Designing an antibody against the phosphocarrier protein HPr

How does an antibody grip a sheet whose exposed side chains mix positive charge, negative charge and small hydrophobic patches? This face of HPr, a phosphocarrier protein from Bacillota, poses that problem: a charge that suits one residue may repel its neighbour. All structures here are predictions, and every binding change is computed from them rather than measured.

Target: MQQFFYTVKDENGLHARPAGLLTQCAKACSSDIRIVKGEKSADAKRLFSVMALGVAVRDEIAFQIEGPDEEADCAKLKSFCEENF

Starting antibody Fv: VH: DVQLQESGPSLVKPSQTLSLTCSVTGDSVDDSSWSWIRKFPGNRLEYMGYVSSNGNILYNPSLKSRISITRDTSKNQYYLDLNSVTTEDTATYYCANRFIPYWGQGTLVTVSA VL: DIVLTQSPATLSVTPGNSVSLSCRASQSISNNLHWYQQKSHESPRLLIKFATRLASGIPSRFSGSGSGTDFTLSINSVETEDFGMYFCQQVKSQLRTFGGGTKLEIK

Here is the predicted structure of the unmutated complex.
Amino acid sequence: MQQFFYTVKDENGLHARPAGLLTQCAKACSSDIRIVKGEKSADAKRLFSVMALGVAVRDEIAFQIEGPDEEADCAKLKSFCEENF
Amino acid sequence: DVQLQESGPSLVKPSQTLSLTCSVTGDSVDDSSWSWIRKFPGNRLEYMGYVSSNGNILYNPSLKSRISITRDTSKNQYYLDLNSVTTEDTATYYCANRFIPYWGQGTLVTVSA
Amino acid sequence: DIVLTQSPATLSVTPGNSVSLSCRASQSISNNLHWYQQKSHESPRLLIKFATRLASGIPSRFSGSGSGTDFTLSINSVETEDFGMYFCQQVKSQLRTFGGGTKLEIK
Repeated sequence: MQQFFYTVKDENGLHARPAGLLTQCAKACSSDIRIVKGEKSADAKRLFSVMALGVAVRDEIAFQIEGPDEEADCAKLKSFCEENF
Repeated sequence: DVQLQESGPSLVKPSQTLSLTCSVTGDSVDDSSWSWIRKFPGNRLEYMGYVSSNGNILYNPSLKSRISITRDTSKNQYYLDLNSVTTEDTATYYCANRFIPYWGQGTLVTVSA
Repeated sequence: DIVLTQSPATLSVTPGNSVSLSCRASQSISNNLHWYQQKSHESPRLLIKFATRLASGIPSRFSGSGSGTDFTLSINSVETEDFGMYFCQQVKSQLRTFGGGTKLEIK
């Protein structure tokens, strides 16, 4: 399993636009991808599950990535987070 | 709250198929990854396998082609089938979430003639 | 397979004293280690995730340390409710594996 933490920089948090872009990125990955905030988690490929996490600016979230391509998918998601929120 | 409950027979004869059901409440079975784990007499734990939200499957190589893990999203359940059981398969069987460690209470299955 | 070796197999302690339980991995797993408690007739309970992170609802007398191959679960001032089995689990590989367990019992 690959895991990384990310602290959200977007003042509006993980709202509909960045959540939609994140979900598109995750759907292009073959890996199972889960976003964890505290005791809550969501499948990164499900927009409404991601939005239900209620991620705000400066929240720390974890990405947990598993699959045959997990290393490449992890690198893609890291770059995506830094570029988009 | 997420709850998991195992159900199925407590006694299975050698050479038969052991079939267990995990009923999930408080989460959707197609929104996460779900595992089967067993505990042998003597407290040894073995990870049997999982099914993911994307339908990806992993089986423990020690179980080879004897194991099948499936799910039914309309019933919000997932299943274990273990073929050709022997007395070595006597254990307490747990269903569990793979990422958020919610465990069922476990069900003891005895394999005996 | 990643083999986890727990020691000691049994640890006898008087309530109020502190203990440390060891888990060693056959290869580096970074921080991909969880600790579970299992009491008689109960399901496993997550104590520590990712080597050092206390799980929700777990008393602060529990703590985890280590990375790579050597991991420790510490219980500060053991209480009577803490007696039972303790297991480590690696989550580095897709095939999770468990340690053989440490039984914590009253002295």

Numbering is sequential along each chain. Each variant is made from the reference, the best design so far.

Variant 1. Light-chain Asn32 grazes target Met1, and light-chain Ser56 rests on target Glu39. What does light-chain Asn32Tyr/Ser56Tyr do?

Result: A predicted gain makes this the reference. Light-chain Tyr32 lies against target Met1 and Gln3 and hydrogen-bonds to the Gln3 backbone, while light-chain Tyr56 keeps the Glu39 contact. The rings probably bury more surface, though their contributions cannot be separated.

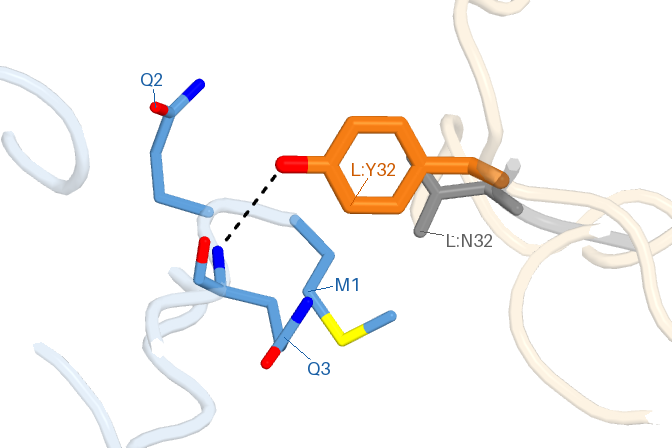
Light-chain Asn32Tyr, old side chain gray and new orange, with target Met1, Gln2 and Gln3 in blue. The close-ups each come from a single predicted structure, whose polar contacts are dashed; only those that persist from model to model count as bonds in the text.

Variant 2. Light-chain Tyr32 bonds to target Gln3, while light-chain Arg53 and Arg96 form salt bridges with target Glu60 and Glu66, respectively. How does light-chain Tyr32Phe/Arg53Gly/Arg96Gly fare?

Result: The predicted loss is large, and no reliable pose emerges. Removing a hydroxyl and both charges may leave too little to orient the antibody.

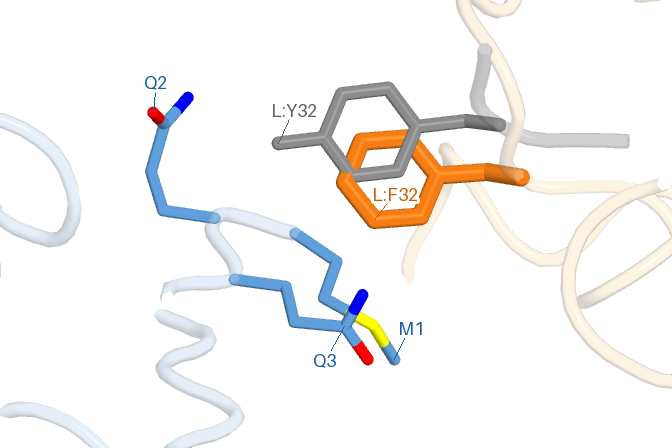
Light-chain Tyr32Phe with target Met1, Gln2 and Gln3.

Variant 3. Heavy-chain Ser52 hydrogen-bonds to target Asp32; light-chain Arg53 meets target Phe5 and Glu60. What follows from heavy-chain Ser52Gly with light-chain Arg53Glu?

Result: Predicted binding is about unchanged, and the reference stays. The pose shifts and the old contacts fade, as does heavy-chain Asp30's hold on target Arg46. A new salt bridge from heavy-chain Asp27 to target Arg34 may help compensate.

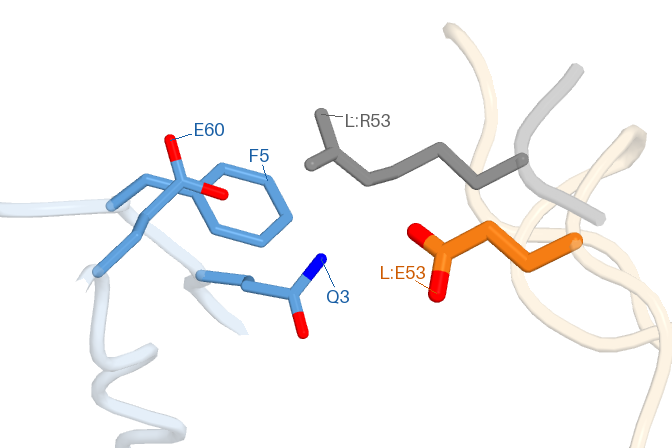
Light-chain Arg53Glu with target Gln3, Phe5 and Glu60.

Variant 4. Heavy-chain Asn54 hydrogen-bonds to target Asp32, and light-chain Tyr56 covers target Glu39. What about heavy-chain Asn54Arg with light-chain Tyr56Ser?

Result: The modelled interaction gets weaker. The arginine pairs with target Asp43 but approaches positive Lys45 and Arg46, while the serine hardly reaches Glu39. Repulsion, lost packing or both could be responsible.

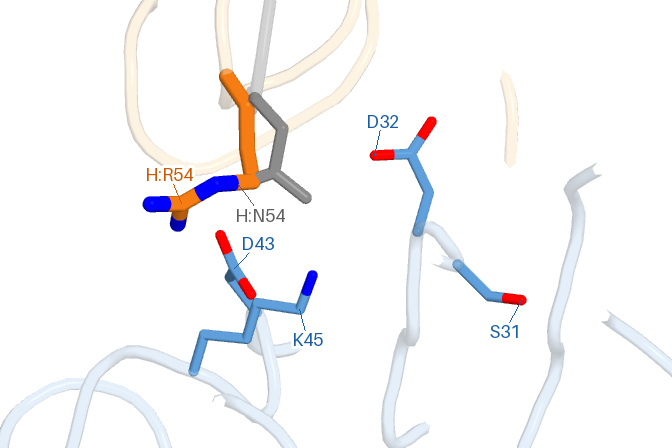
Heavy-chain Asn54Arg with target Asp32, Asp43 and Lys45.

Variant 5. Heavy-chain Asp30 pairs with target Arg46, and light-chain Arg96 with target Glu66. What happens with heavy-chain Asp30Asn and light-chain Arg96Gln?

Result: A large predicted loss follows, without a dependable pose. Neutral amides apparently cannot replace both charges at once.

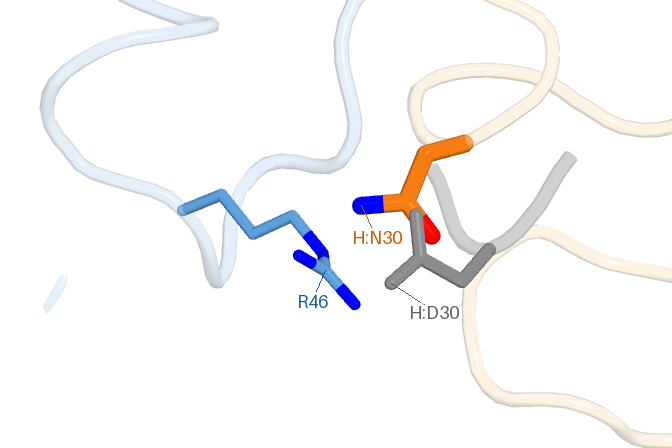
Heavy-chain Asp30Asn with target Arg46.

Variant 6. Heavy-chain Tyr50 brushes target Asp32, and heavy-chain Ser53 hydrogen-bonds to target Asp43. How does heavy-chain Tyr50Ala/Ser53Asn compare?

Result: The modelled interaction gets stronger, and both edits enter the reference. The asparagine keeps the Asp43 bond; the alanine makes no lasting contact. Heavy-chain Asp31 no longer sits near target Asp43, which may ease repulsion.

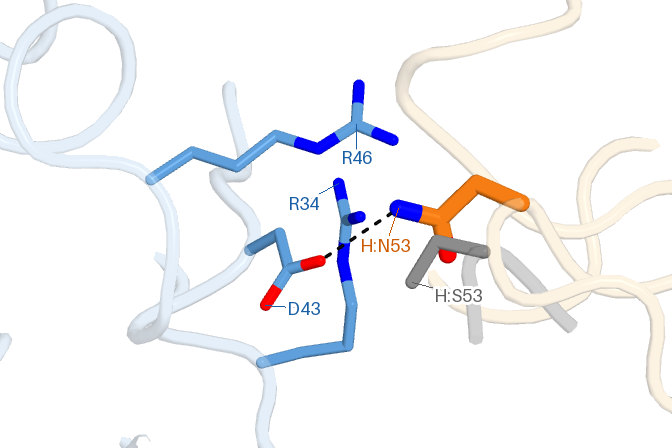
Heavy-chain Ser53Asn with target Arg34, Asp43 and Arg46.

Variant 7. Heavy-chain Asp31 engages target Arg34 and Arg46, heavy-chain Phe99 rests on target Arg34 and Gln64, and light-chain Tyr32 covers the target's N-terminus. What do heavy-chain Asp31Asn/Phe99Leu and light-chain Tyr32Asp do?

Result: They bring a large predicted loss and an uncertain pose. The missing salt bridge and missing rings are all plausible causes.

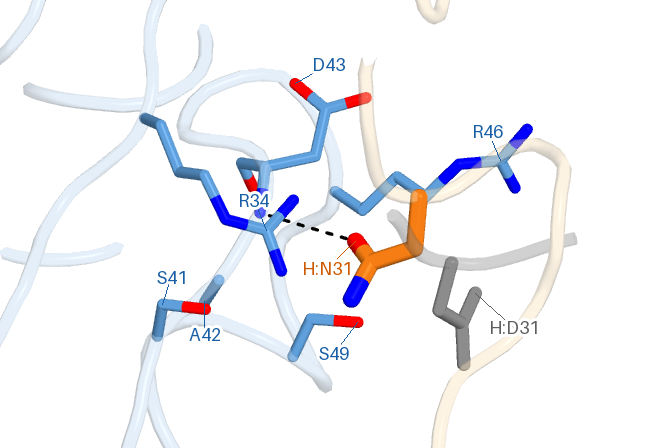
Heavy-chain Asp31Asn with target Arg34, Asp43 and Arg46.

Variant 8. Heavy-chain Asp31, Asn53 and Tyr102 contact target Arg46, Asp43 and Glu39, respectively. What comes of heavy-chain Asp31Leu/Asn53Arg/Tyr102Arg?

Result: The modelled interaction gets far weaker, and the antibody cannot be placed reliably. Removing an acid while adding arginines probably suits the target's basic patch poorly.

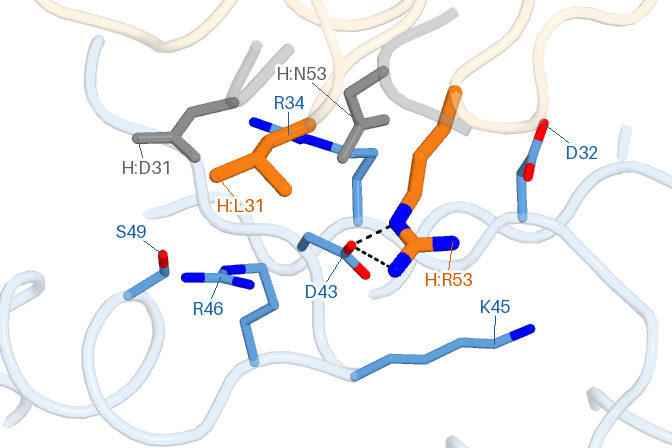
Heavy-chain Asp31Leu/Asn53Arg with target Arg34, Asp43, Lys45 and Arg46.

Variant 9. Heavy-chain Asp30 holds target Arg46, and heavy-chain Ile100 lies against target Val36 and Glu39 through Ser41. How does heavy-chain Asp30Glu/Ile100Leu fare?

Result: This is a predicted loss. The leucine keeps the same partners, but the glutamate loses the salt bridge and backbone hydrogen bond to Arg46, suggesting that length matters alongside charge.

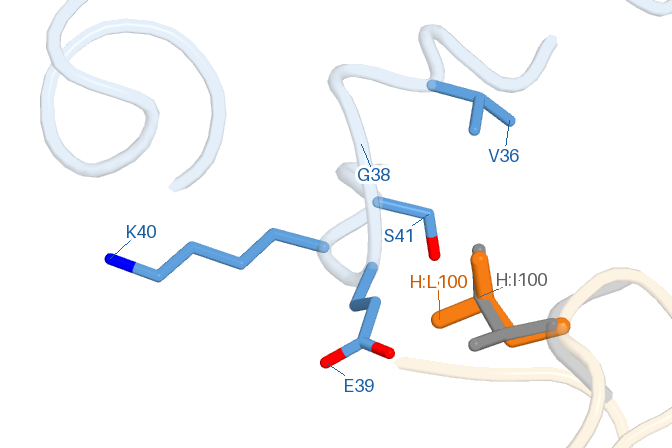
Heavy-chain Ile100Leu with target Val36, Glu39, Lys40 and Ser41.

Variant 10. Heavy-chain Asp31 bonds to target Arg34 and Arg46, and light-chain Arg96 to target Glu66. What about heavy-chain Asp31Pro with light-chain Arg96Leu?

Result: The predicted loss is large, with no trustworthy pose. Neither replacement can form a salt bridge, and proline may also distort the loop.

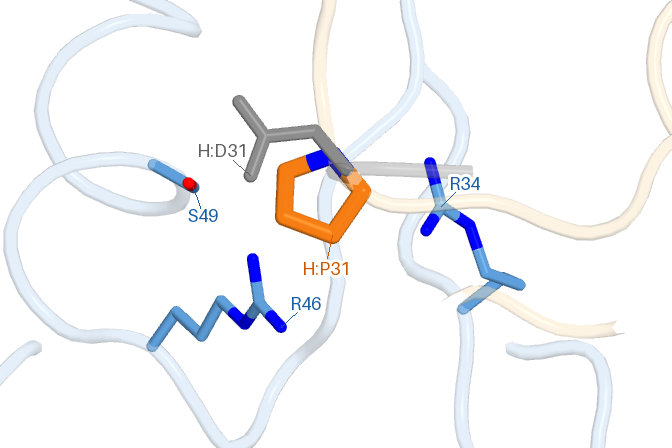
Heavy-chain Asp31Pro, laid onto the reference pose, with target Arg34, Arg46 and Ser49.

Variant 11. Heavy-chain Ser32 skims target Arg34 and Ser41, heavy-chain Phe99 meets target Arg34 and Gln64, and light-chain Arg53 pairs with target Glu60. What follows from heavy-chain Ser32Trp/Phe99Tyr with light-chain Arg53Tyr?

Result: The modelled interaction gets much weaker. Crowding around target Arg34 is possible, but the pose is too uncertain to tell.

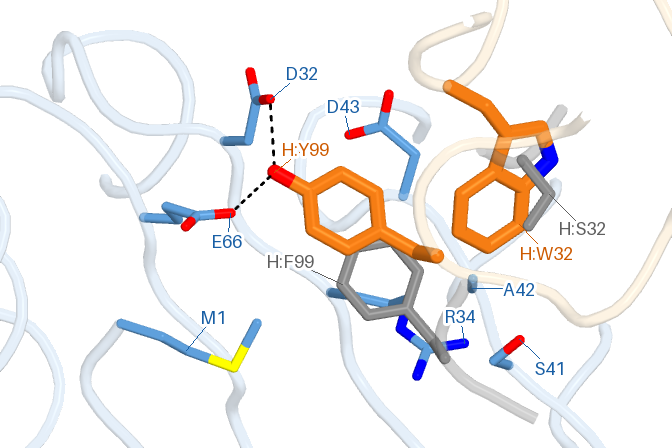
Heavy-chain Ser32Trp/Phe99Tyr with target Asp32, Arg34, Ser41 and Glu66.

Variant 12. Heavy-chain Arg98 pairs with target Glu66, and light-chain Tyr32 bonds to the backbone of target Gln3. What do heavy-chain Arg98Ile and light-chain Tyr32Phe do?

Result: Together they give a predicted loss. The phenylalanine keeps the packing without the hydrogen bond, and the isoleucine scarcely reaches Glu66. Either missing polar contact could account for it.

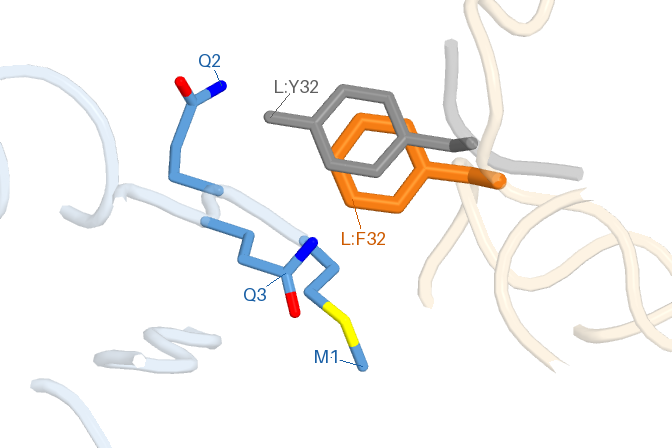
Light-chain Tyr32Phe with target Met1, Gln2 and Gln3.

Variant 13. Heavy-chain Ser32 grazes target Arg34 and Ser41; light-chain Tyr32 covers target Met1 through Gln3. How does heavy-chain Ser32Glu with light-chain Tyr32Ser compare?

Result: The modelled interaction gets weaker. The glutamate gains a salt bridge to Arg34 and a hydrogen bond to Ser41, but the new serine only brushes Met1. Losing the tyrosine may outweigh those additions.

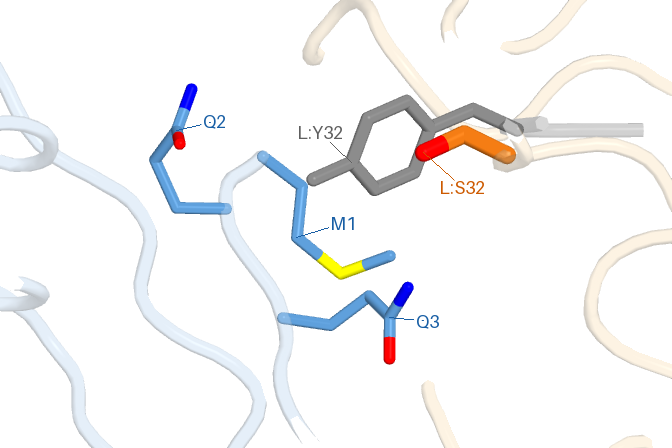
Light-chain Tyr32Ser with target Met1, Gln2 and Gln3.

Variant 14. Heavy-chain Ser32 and Ser52 lightly touch target Arg34 and Asp32, respectively. What happens with heavy-chain Ser32Ile/Ser52Ile?

Result: A predicted loss follows. Neither isoleucine packs closely, and heavy-chain Asn53 and Asn54 lose their hydrogen bonds to target Asp43 and Asp32. Branched hydrophobic groups seem to disturb this polar network.

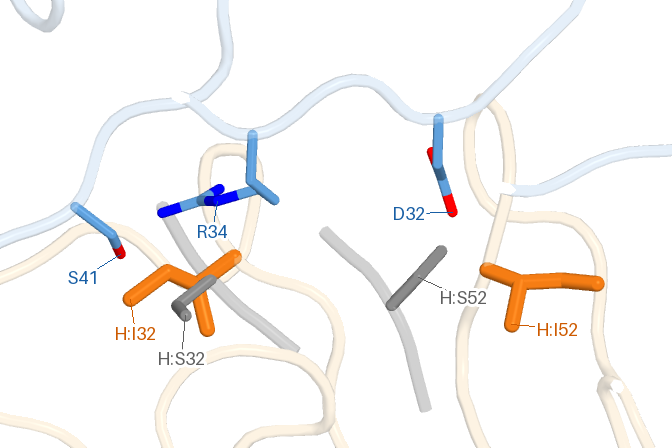
Heavy-chain Ser32Ile/Ser52Ile with target Asp32, Arg34 and Ser41.

Variant 15. Heavy-chain Ala50 has no regular partner, while heavy-chain Asn53 and Asn54 bond to target Asp43 and Asp32. What does heavy-chain Ala50Tyr/Asn53Ser/Asn54Ser do?

Result: The modelled interaction gets weaker. Both serines keep those bonds and the tyrosine finds no lasting partner, so the contacts do not explain the loss.

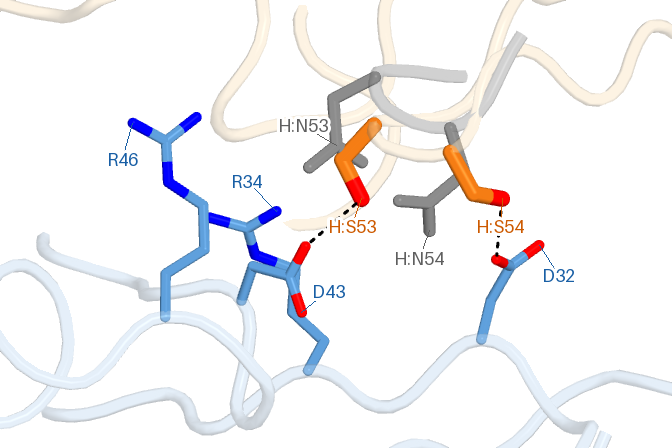
Heavy-chain Asn53Ser/Asn54Ser with target Asp32, Arg34, Asp43 and Arg46.

Variant 16. Heavy-chain Ser32 skims target Arg34, heavy-chain Ala50 lacks a partner, and light-chain Gln94 grazes target Glu66. What comes of heavy-chain Ser32Asp/Ala50Tyr with light-chain Gln94Arg?

Result: A predicted gain carries all three edits into the reference. The aspartate forms a salt bridge with Arg34, the arginine lies against target Glu66 and Pro68, and the tyrosine has no steady contact. Better charge matching is a likely reason, though no edit is isolated.

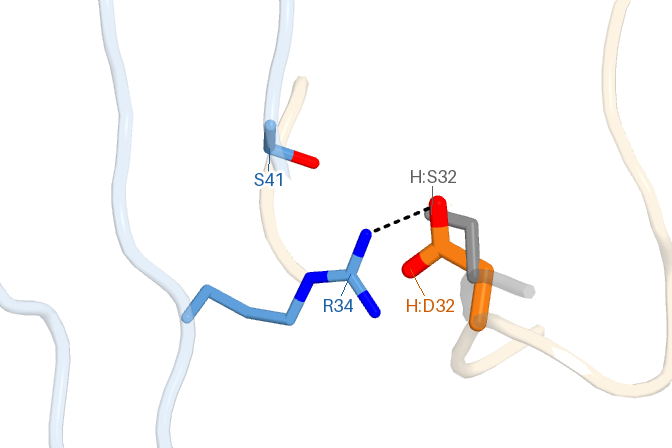
Heavy-chain Ser32Asp with target Arg34 and Ser41.

Variant 17. Light-chain Phe50 rests on target Met1, Gln3 and Gln64, and light-chain Tyr56 on target Glu39. How does light-chain Phe50Gln/Tyr56His fare?

Result: The modelled interaction holds about level, so the reference stays. The histidine still covers Glu39, and the glutamine's hydrogen bond to Gln3 may offset lost packing.

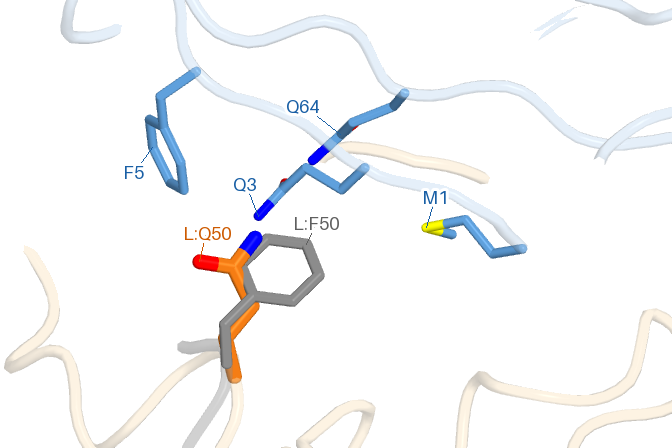
Light-chain Phe50Gln with target Met1, Gln3, Phe5 and Gln64.

Variant 18. Heavy-chain Asn53 bonds to target Asp43, and heavy-chain Arg98 now pairs with target Asp32 and Glu66. What about heavy-chain Asn53Ser/Arg98His?

Result: Predicted binding is essentially unchanged, and neither edit is kept. The histidine hydrogen-bonds to Glu66, while the serine retains Asp43 and adds a backbone hydrogen bond with target Arg46, perhaps balancing the lost salt bridges.

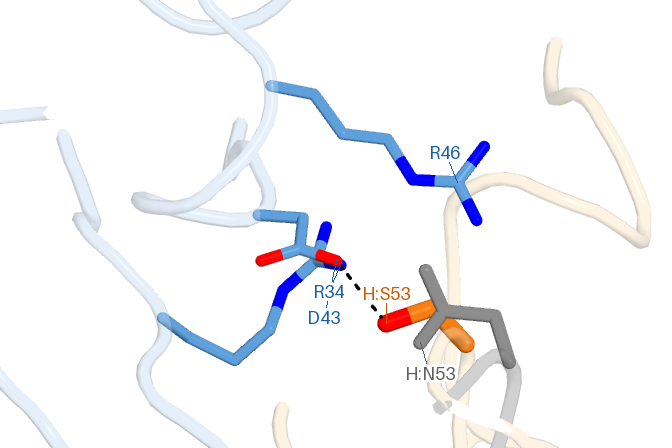
Heavy-chain Asn53Ser with target Arg34, Asp43 and Arg46.

The best design overall is variant 16, a large predicted gain over the start with a confidently modelled interface. It carries heavy-chain Ser32Asp/Ser53Asn and light-chain Asn32Tyr/Ser56Tyr/Gln94Arg.

Final design: VH: DVQLQESGPSLVKPSQTLSLTCSVTGDSVDDDSWSWIRKFPGNRLEYMGYVSNNGNILYNPSLKSRISITRDTSKNQYYLDLNSVTTEDTATYYCANRFIPYWGQGTLVTVSA VL: DIVLTQSPATLSVTPGNSVSLSCRASQSISNYLHWYQQKSHESPRLLIKFATRLAYGIPSRFSGSGSGTDFTLSINSVETEDFGMYFCQQVKSRLRTFGGGTKLEIK

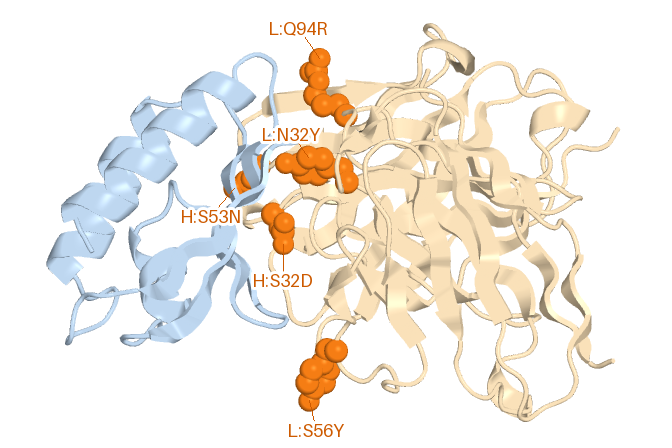
The final complex, target pale blue and antibody pale orange, with side chains that differ from the start as orange spheres.

What does this target want? Because edits come in groups, each preference is an inference. The predictions favor aspartates at heavy-chain 30, 31 and 32, facing target Arg34 and Arg46, and small polar residues at heavy-chain 52 to 54, facing target Asp32 and Asp43. Around target Glu66 they favor light-chain Arg94 and Arg96, plus a hydrogen-bond donor at heavy-chain 98. Light-chain Tyr32 offers the target's N-terminus both a ring and a hydroxyl, while heavy-chain Phe99 and Ile100 supply hydrophobic packing against the sheet.

Light-chain 50, 53 and 56 appear to tolerate some substitution. The predictions disfavor removing the charge of heavy-chain Asp31 or light-chain Arg96, lengthening heavy-chain Asp30, putting bulky hydrophobic groups at heavy-chain 32, and adding positive charge beside target Lys45 and Arg46.